# A nanobody against a bacterial Roadblock/LC7 domain-containing protein

Target sequence: MSTAVSPDGARSAVEKLRDICADLRSCAIVGADGEVLAMSSENGWGAPVEQLWRAADEAGGGEVLQVHVATGGGELFAARSHEGGATAVATTNRFALASLMFCDLRAVLRDLELVAGPAPEGGDR

Starting nanobody, numbered sequentially rather than by an antibody scheme: QVQLQESGGGLVQAGGSLRLSCAASGSDDEFFIMGWYRQAPGKQREFVAISLVVITDYAGSVKGRFTISRDNAKNTVYLQMNSLEPEDTAVYYCNVFDDIDTYWGQGTQVTVSA

A model of the two together, with the target as the first chain:
């Protein structure tokens, strides 16, 4: 996929997740190369996301599109539309409903893909 | 605020071993992700190893030689580095993610002589 996710679109996705996810602690939109495009906190998510997908792909024996990690302290959800796509990631309080969380994450990813602009090619963008 | 202290670096001959430690202080939180990165002079920081609960992953160049482990009771992550090679020479940084923020250590120097 060569479509670039816009920083404004990523910020809107973070704001939407904060509005609709009741148990949300943090969230971020991360680009294909690990760049954090928007986040709900001041520290970045980029490096952990790239390694998370690599570990998940190896464990699953193929392309993994979503991950859910539940611990005693909280839960982490990550989704992407395809290998090499942007990631929507969130952390929540314990006992968040995984199907609802992934529905929300995939909704913002779909919105991002609908509003994404073409990749810059040296224009005046 | 969370503070990370790496230790265990130093000078070692090729083929030797070192064990790095990174202790977190200033927080009573668990960490979802703990990992190690390194930066050699004149190069960009690169991934070495990551621990996500029970799942671990390694950079290809260190797989089979390095082992990441963690002690959640001590909020400490370790990197056991065996069969060291001169190209492993770098400043090693620990990295942890709780459930809101990512934190980085100050780094510990590892130097591997031929």
């Amino acid at each position: 996929m060569s479509t670039a996710v816009s920083p404004d679109g990523a910020r809107s996705a973070v704001e939407k997740l904060r509005d609709i996810c009741a148990d949300l602690r943090s969230c971020a939109i991360v680009g294909a190369d690990g760049e954090v495009l928007a986040m709900s906190s001041e520290n970045g998510w980029g490096a952990p996301v790239e390694q998370l997908w690599r570990a998940a792909d190896e464990a699953g024996g193929g392309e993994v599109l979503q991950v859910h990690v539940a611990t005693g302290g909280g839960e982490l959800f990550a989704a992407r539309s395809h290998e090499g796509g942007a990631t929507a990631v969130a952390t929540t309080n314990r006992f968040a409903l995984a199907s609802l969380m992934f529905c929300d994450l995939r909704a913002v990813l779909r919105d991002l893909e609908l509003v994404a602009g073409p990749a810059p090619e040296g224009g005046d963008r | 605020q969370v503070q990370l202290q790496e230790s265990g670096g130093g000078l070692v001959q090729a083929g030797g071993s070192l064990r790095l430690s990174c202790a977190a202080s200033g927080s009573d939180d668990e960490f979802f992700i703990m990992g190690w990165y390194r930066q050699a002079p004149g190069k960009q920081r690169e991934f070495v190893a990551i621990s996500l609960v029970v799942i671990t992953d390694y950079a290809g160049s260190v797989k089979g030689r390095f082992t990441i482990s963690r002690d959640n009771a001590k909020n400490t992550v370790y990197l056991q580095m065996n069969s060291l090679e001169p190209e492993d020479t770098a400043v090693y940084y620990c990295n942890v993610f709780d459930d809101i923020d990512t934190y980085w250590g100050q780094g510990t120097q590892v130097t591997v002589s031929a």

All structures here were computed, so every effect on binding is a prediction rather than a measurement.

## The nanobody's CDR loops

The first variant, F32N/I33V/Y58W, was a poorer predicted binder than the starting nanobody. In CDR1 it exchanged an aromatic ring for a small amide and shortened an isoleucine, while in CDR2 it enlarged a ring. Neither this variant nor the start could be placed reliably on the target, so contacts could not explain the result. The start remained the current lead.

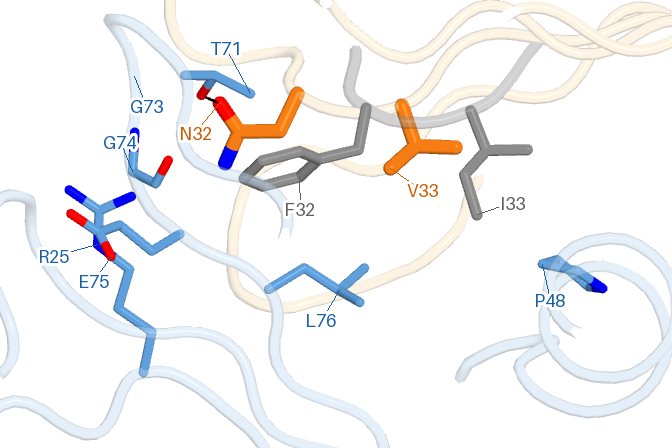
F32N/I33V is shown with target residues including P48, T71 and L76, with old side chains in gray, new ones in orange and the target's residues in blue. Dashes in these pictures mark polar contacts in a single prediction; only those that persist from model to model count as bonds in the text.

Y58S/F97M/D101Y left the modelled interaction about as strong as before. The variant did adopt a defined position: in CDR3, M97 lay against target A47, P48 and L76, and Y101 rested on target N43, while S58 in CDR2 made no lasting contact. A flexible, nonpolar methionine is a reasonable match for those nonpolar partners, but the mutations together brought no clear gain and were not kept.

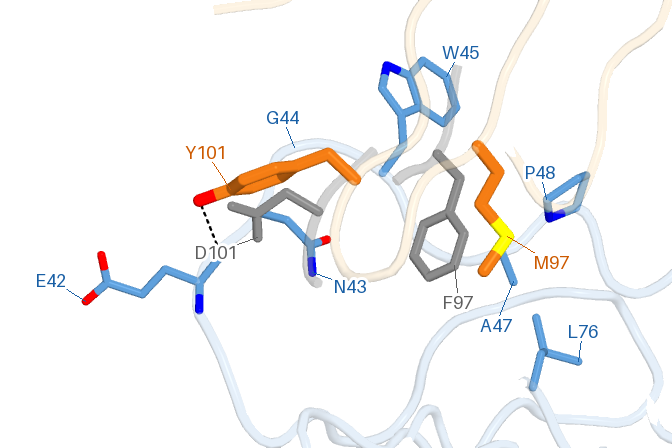
F97M/D101Y is shown with target residues including N43, A47, P48 and L76.

T102H also made little difference to predicted binding. It replaced a small hydroxyl-bearing side chain in CDR3 with an imidazole ring. The nanobody's placement was uncertain with either residue, and threonine stayed.

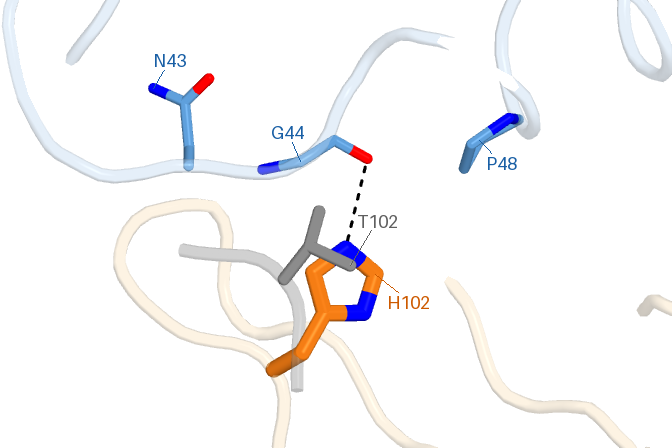
T102H is shown with target N43, G44 and P48.

With F32P, the modelled interaction got weaker. Proline removes the aromatic ring and restricts the backbone, and either change could have disturbed CDR1. Without a dependable complex, the two possibilities could not be separated.

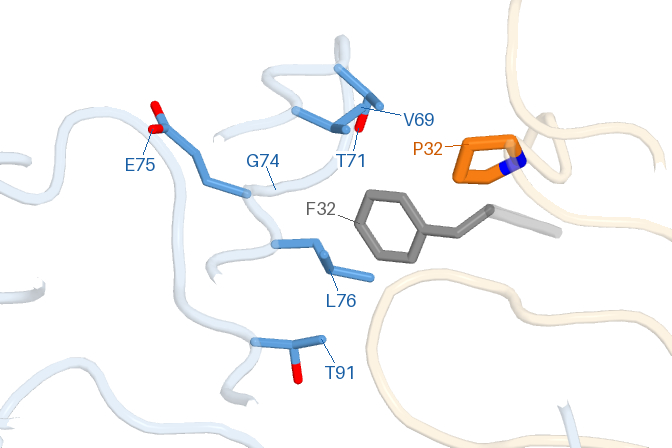
F32P is shown with target V69, T71, G74, E75, L76 and T91.

Y58W/D99E/T102S was computed to be unfavorable. Each mutation was conservative: a larger aromatic in CDR2, then a longer acid and a smaller alcohol in CDR3. No reliable binding geometry emerged, and the loss could not be assigned to any one of them.

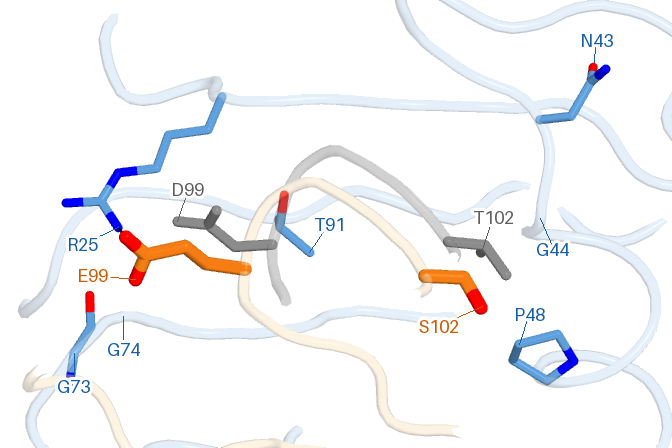
D99E/T102S is shown with target residues including R25, N43, P48 and T91.

L52K, in the nanobody's CDR2, gave a poorer predicted binder than the start. A charged lysine is more costly to bury than leucine, although there was no trustworthy complex in which to check that explanation. The starting sequence was still the current lead.

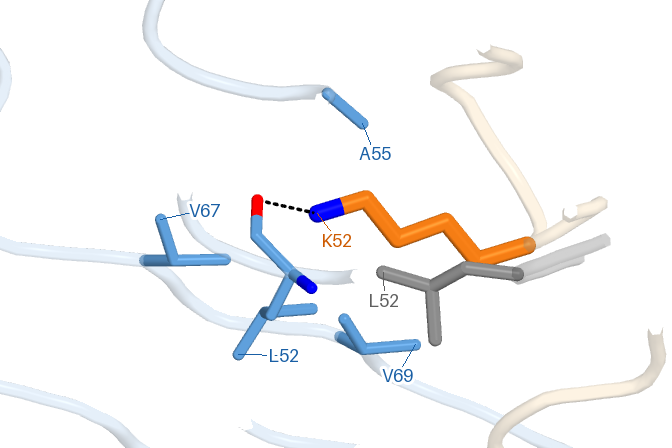
The nanobody's L52K is shown with the target's L52, A55, V67 and V69.

F97L made the modelled interaction stronger. Whereas the phenylalanine version had no settled position, this variant docked with L97 of CDR3 against W45 and P48 in a helical part of the target. Leucine keeps the hydrophobic character of phenylalanine without its broad, rigid ring, so it may have fitted this nonpolar patch more easily. The variant became the current lead.

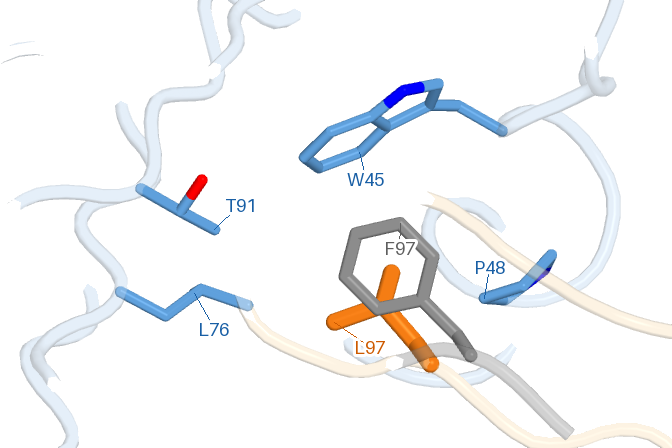
F97L is shown with target W45, P48, L76 and T91.

On that background, D29R left predicted binding essentially unchanged. D29 in CDR1 had only grazed target G73, and the arginine brought a positive charge near target R25. Like charges repel, but the pairing carried no evident cost, perhaps because a long side chain at the edge of an interface can move and stay hydrated. Aspartate was retained.

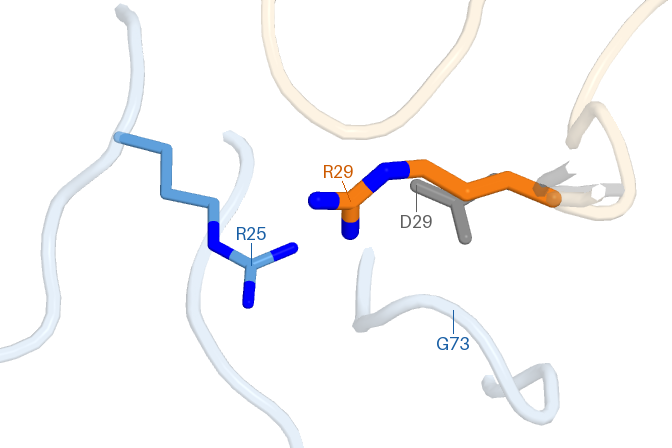
D29R is shown with target R25 and G73.

## The target helix around Q51

I50T produced a far better predicted binder. I50 in CDR2 had simply leaned on target Q51, whereas threonine kept that packing and added a hydrogen bond to it. Both side chains branch at the beta carbon, but threonine is smaller and offers a hydroxyl to the glutamine amide.

The effect spread to the neighbors. Nanobody I33 now packed against Q51, and framework Y37 gained packing and a hydrogen bond with target E50. In exchange, nanobody D57 left target A55, and T102 lost a hydrogen bond to the backbone of target G44. A small polar partner for Q51 probably let the helix seat more closely. The current lead now carried I50T/F97L.

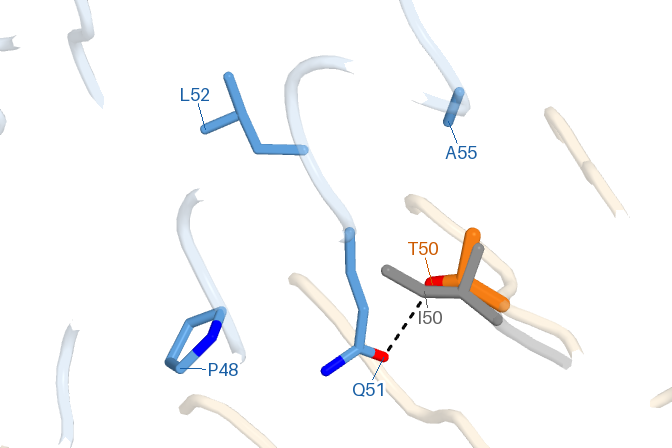
I50T is shown with target P48, Q51, L52 and A55.

I33L/V53N/N95K was computed to be strongly unfavorable. In the current lead, I33 of CDR1 sat against target P48, Q51 and L52, V53 of CDR2 brushed target V69, and N95 of CDR3 hydrogen-bonded to Q51. The variant could no longer be docked reliably. Reshaping residue 33 or placing a long cation at 95 might have spoiled the fit around Q51, but the mutations were not tested separately.

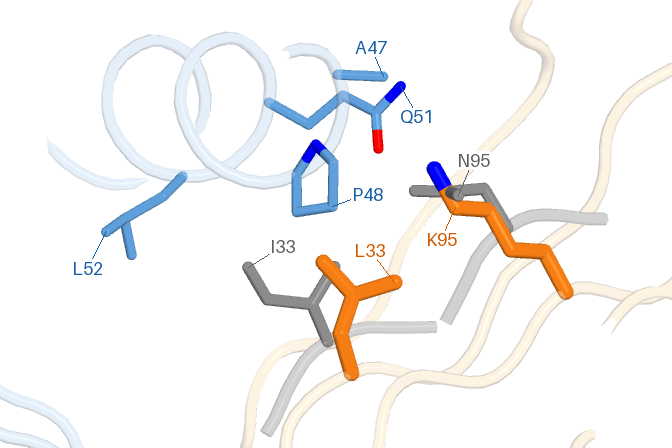
I33L/N95K is shown with target A47, P48, Q51 and L52.

## The target strands and their surroundings

With F32Y/L52H/I100S, the modelled interaction got much weaker. Nanobody F32 had nestled among target V69, T71, G74, E75, L76 and T91. The nanobody's L52 had covered target A55 and V69, and its I100 had lain against target R25. All the replacements were more polar, and the variant had no dependable position on the target. A loss of nonpolar packing is a plausible cause, though no single mutation could be blamed.

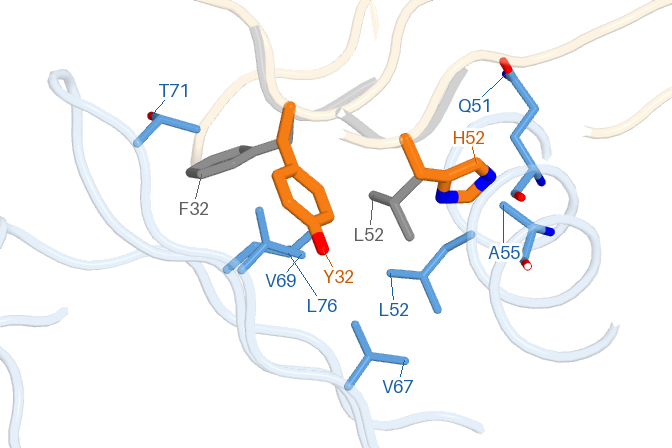
F32Y/L52H is laid onto the earlier design's pose, with target residues including A55, V69, T71 and L76.

D98G/D99P/I100D, a run of adjacent mutations in CDR3, was computed to be favorable. Residue 98 made only glancing contact with target T91 before and after. D99 had formed a salt bridge with target R25, packed against R25 and G73, and hydrogen-bonded through its backbone to T91. Proline gave up the salt bridge and the G73 contact, kept the others, and added a backbone hydrogen bond to target S26. Next door, D100 formed a salt bridge with R25, where isoleucine had offered only packing.

Elsewhere, nanobody D29 left G73 and also paired with R25, the backbone of G35 hydrogen-bonded to target Q51, and D101 met target S41, while F32 lost touch with target V69. Glycine and proline may have favored a loop shape that presented an acid to R25 from a better position, but the credit belongs to the set. All three mutations joined the current lead.

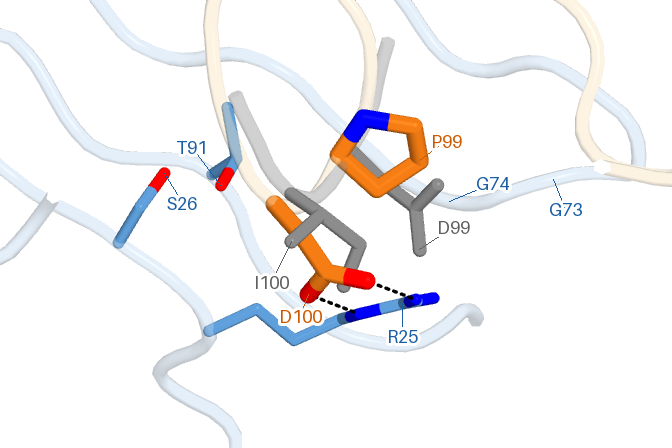
D99P/I100D is shown with target R25, S26, G73, G74 and T91.

I55V had no appreciable effect on the modelled interaction. Both side chains at this CDR2 position rested on target A55 and A59, further along the helix from Q51. Valine apparently supplied enough nonpolar surface for these small partners. With nothing gained, isoleucine stayed.

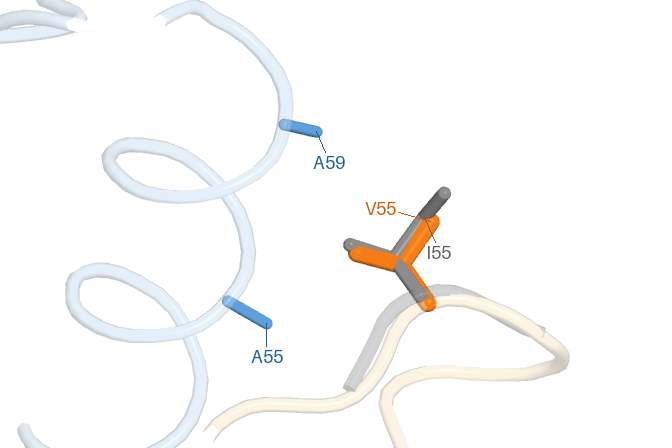
The nanobody's I55V is shown with target A55 and A59.

F32R made the nanobody a far poorer predicted binder. The phenylalanine had contacted target T71, G74, E75, L76 and T91, while arginine reached V69, T71 and L76. CDR3 was affected too: L97 came away from target P48, and P99 lost both its packing with target R25 and its backbone hydrogen bond to S26. Although target E75 was nearby, the arginine formed no salt bridge with it. The site seems to suit a flat, uncharged ring better than a group that needs water or polar partners.

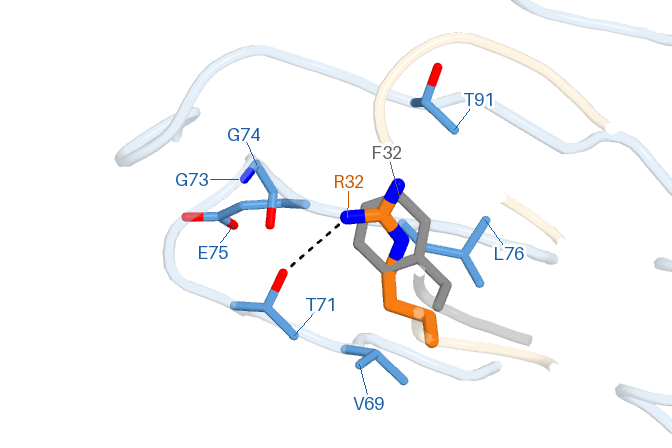
F32R is shown with target residues including V69, T71, E75, L76 and T91.

## The target's S41–G44 loop and the adjoining helix

D101H/T102S/Y103F was computed to be about neutral. In CDR3, D101 had packed against and hydrogen-bonded to target S41 and N43, and had bonded to the backbone of E42 and N43, at the price of lying near the negative charge of E42. Histidine only skimmed these residues. T102 had made a backbone hydrogen bond to N43 and touched target N43, W45 and P48, whereas serine kept the P48 contact and bonded to the backbone of target G44. Residue 103 lost its faint contact with N43.

Nanobody E30, meanwhile, gained a hydrogen bond to the backbone of target G72. The new bonds and the relief of charge repulsion may have offset the losses, a reminder that lost contacts need not mean weaker predicted binding. The current lead did not change.

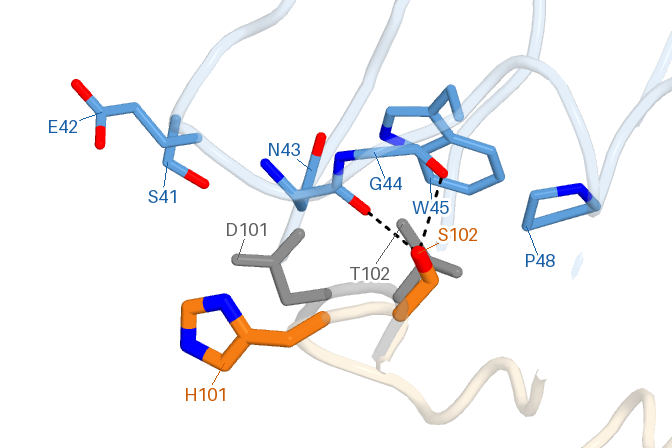
D101H/T102S is shown with target S41, E42, N43, G44, W45 and P48.

L97E weakened the modelled interaction greatly. Leucine had been lodged against target W45, P48 and L76, and with glutamate no reliable complex formed. Those nonpolar side chains offer little to compensate a carboxylate for the water it would shed, which probably explains the result.

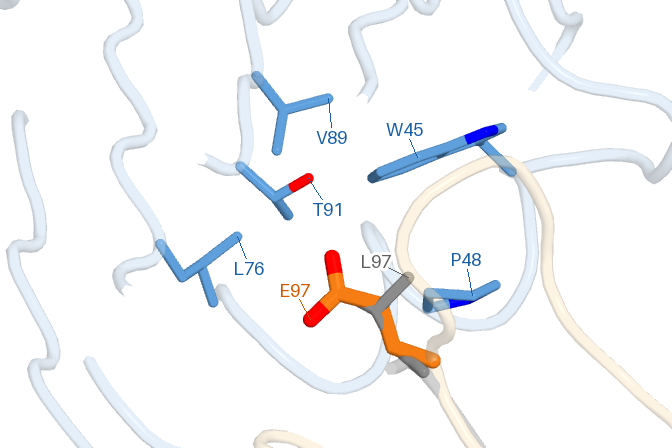
L97E is laid onto the earlier design's pose, with target W45, P48, L76, V89 and T91.

T50L was a poorer predicted binder than the current lead. Leucine still touched target Q51 but could not hydrogen-bond to it. Nanobody I33 and G35 also lost their contacts with Q51, and Y37 lost its hydrogen bond to target E50. New contacts from nanobody E30, D57 and T102 to target T71, A55 and G44, respectively, did not make up the difference. Much of this reversed the changes seen with I50T, supporting the inference that position 50 favors a small polar side chain over a larger aliphatic one.

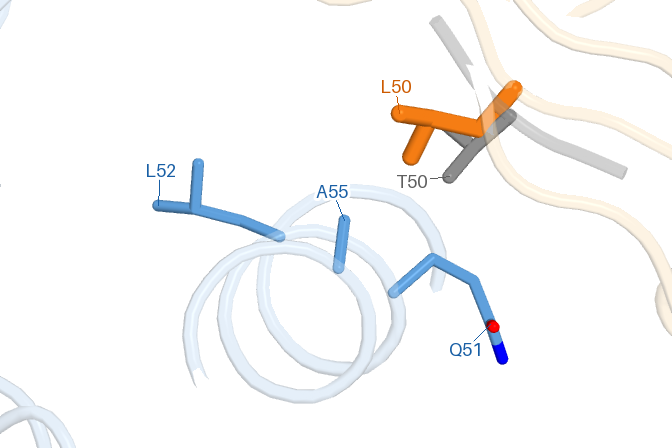
T50L is shown with target Q51, L52 and A55.

D101G was computed to be unfavorable. The aspartate's hydrogen bonds to the target loop disappeared, leaving glycine in slight contact with target S26, S41 and W45. Nanobody D29 and P99 gained packing with target G73, and T102 bonded to the backbone of target N43. At the helix, however, nanobody I33 and G35 lost their hold on Q51, and Y37 its hydrogen bond to E50.

The earlier variant containing H101 had also given up the aspartate's bonds, with no net penalty, so their loss may not be the whole explanation. Glycine may have loosened CDR3 enough to shift the nanobody on the helix. D101 was kept.

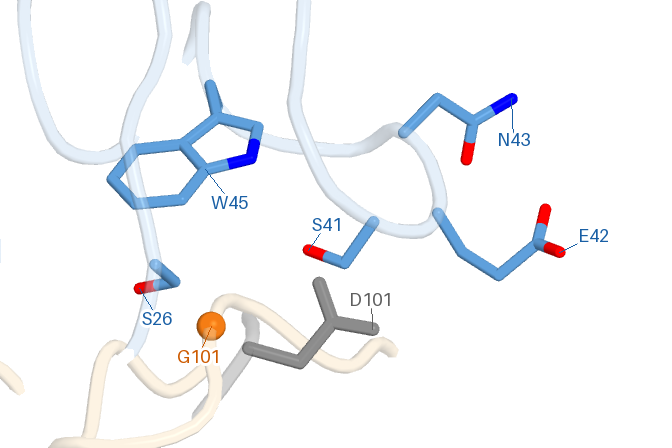
D101G is shown with target S26, S41, E42, N43 and W45.

With N95R, the modelled interaction became far weaker. Asparagine had hydrogen-bonded to target Q51, but the longer arginine instead lay against target P48 and bonded to the backbone of G44, as nanobody T102 now did too. Nanobody G35 and T50 lost their own hydrogen bonds to Q51, and T102 stopped packing against target N43. The bulky cation probably disrupted the whole polar arrangement around Q51, a reading consistent with the earlier variant that included N95K.

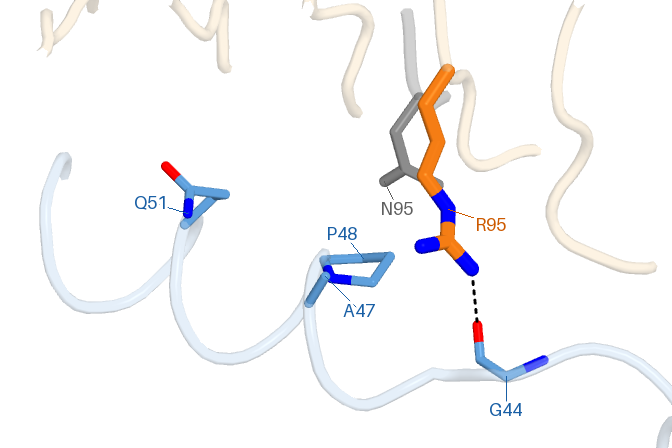
N95R is shown with target G44, A47, P48 and Q51.

## The whole interface

The best design overall carried I50T/F97L/D98G/D99P/I100D. It was a far better predicted binder than the start, and its interface was modelled with confidence.

Final sequence: QVQLQESGGGLVQAGGSLRLSCAASGSDDEFFIMGWYRQAPGKQREFVATSLVVITDYAGSVKGRFTISRDNAKNTVYLQMNSLEPEDTAVYYCNVLGPDDTYWGQGTQVTVSA

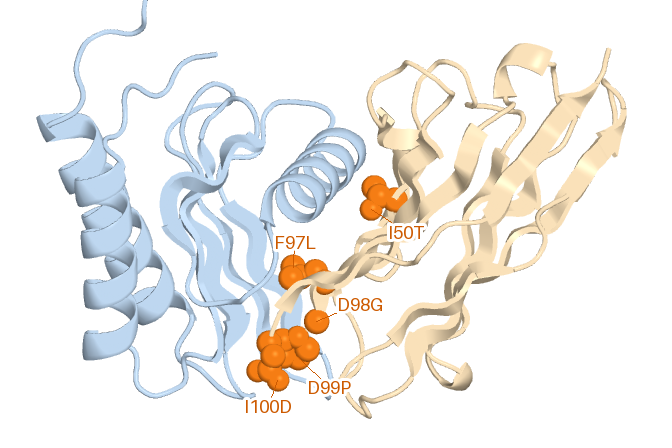
The final complex is shown with the target in pale blue, the nanobody in pale orange and the side chains that differ from the start as orange spheres.

The predictions favor a binder that surrounds target Q51 with compact hydrogen-bonding partners, here T50, N95 and the backbone of G35. Nanobody I33 and framework Y37 and F47 pack around the same glutamine, while Y37 bonds to target E50 and D57 pairs with target R54.

Beside this polar center, they favor nonpolar side chains: phenylalanine at 32 against target T71, L76 and T91, and leucine at 97 against target W45, P48 and L76. The nanobody's aliphatic residues 52 and 55 cover target A55 and its surroundings, with isoleucine or valine serving about equally at 55. Near target R25, the preferred arrangement is G98, P99 and D100 together, combining backbone hydrogen bonds with a salt bridge.

Binder positions 101 to 103 appear to allow some variation, though glycine at 101 is disfavored. The other changes to avoid, according to the predictions, are a charge at 32 or 97, proline at 32, lysine at 52, a larger aliphatic residue at 50 and a long cation at 95.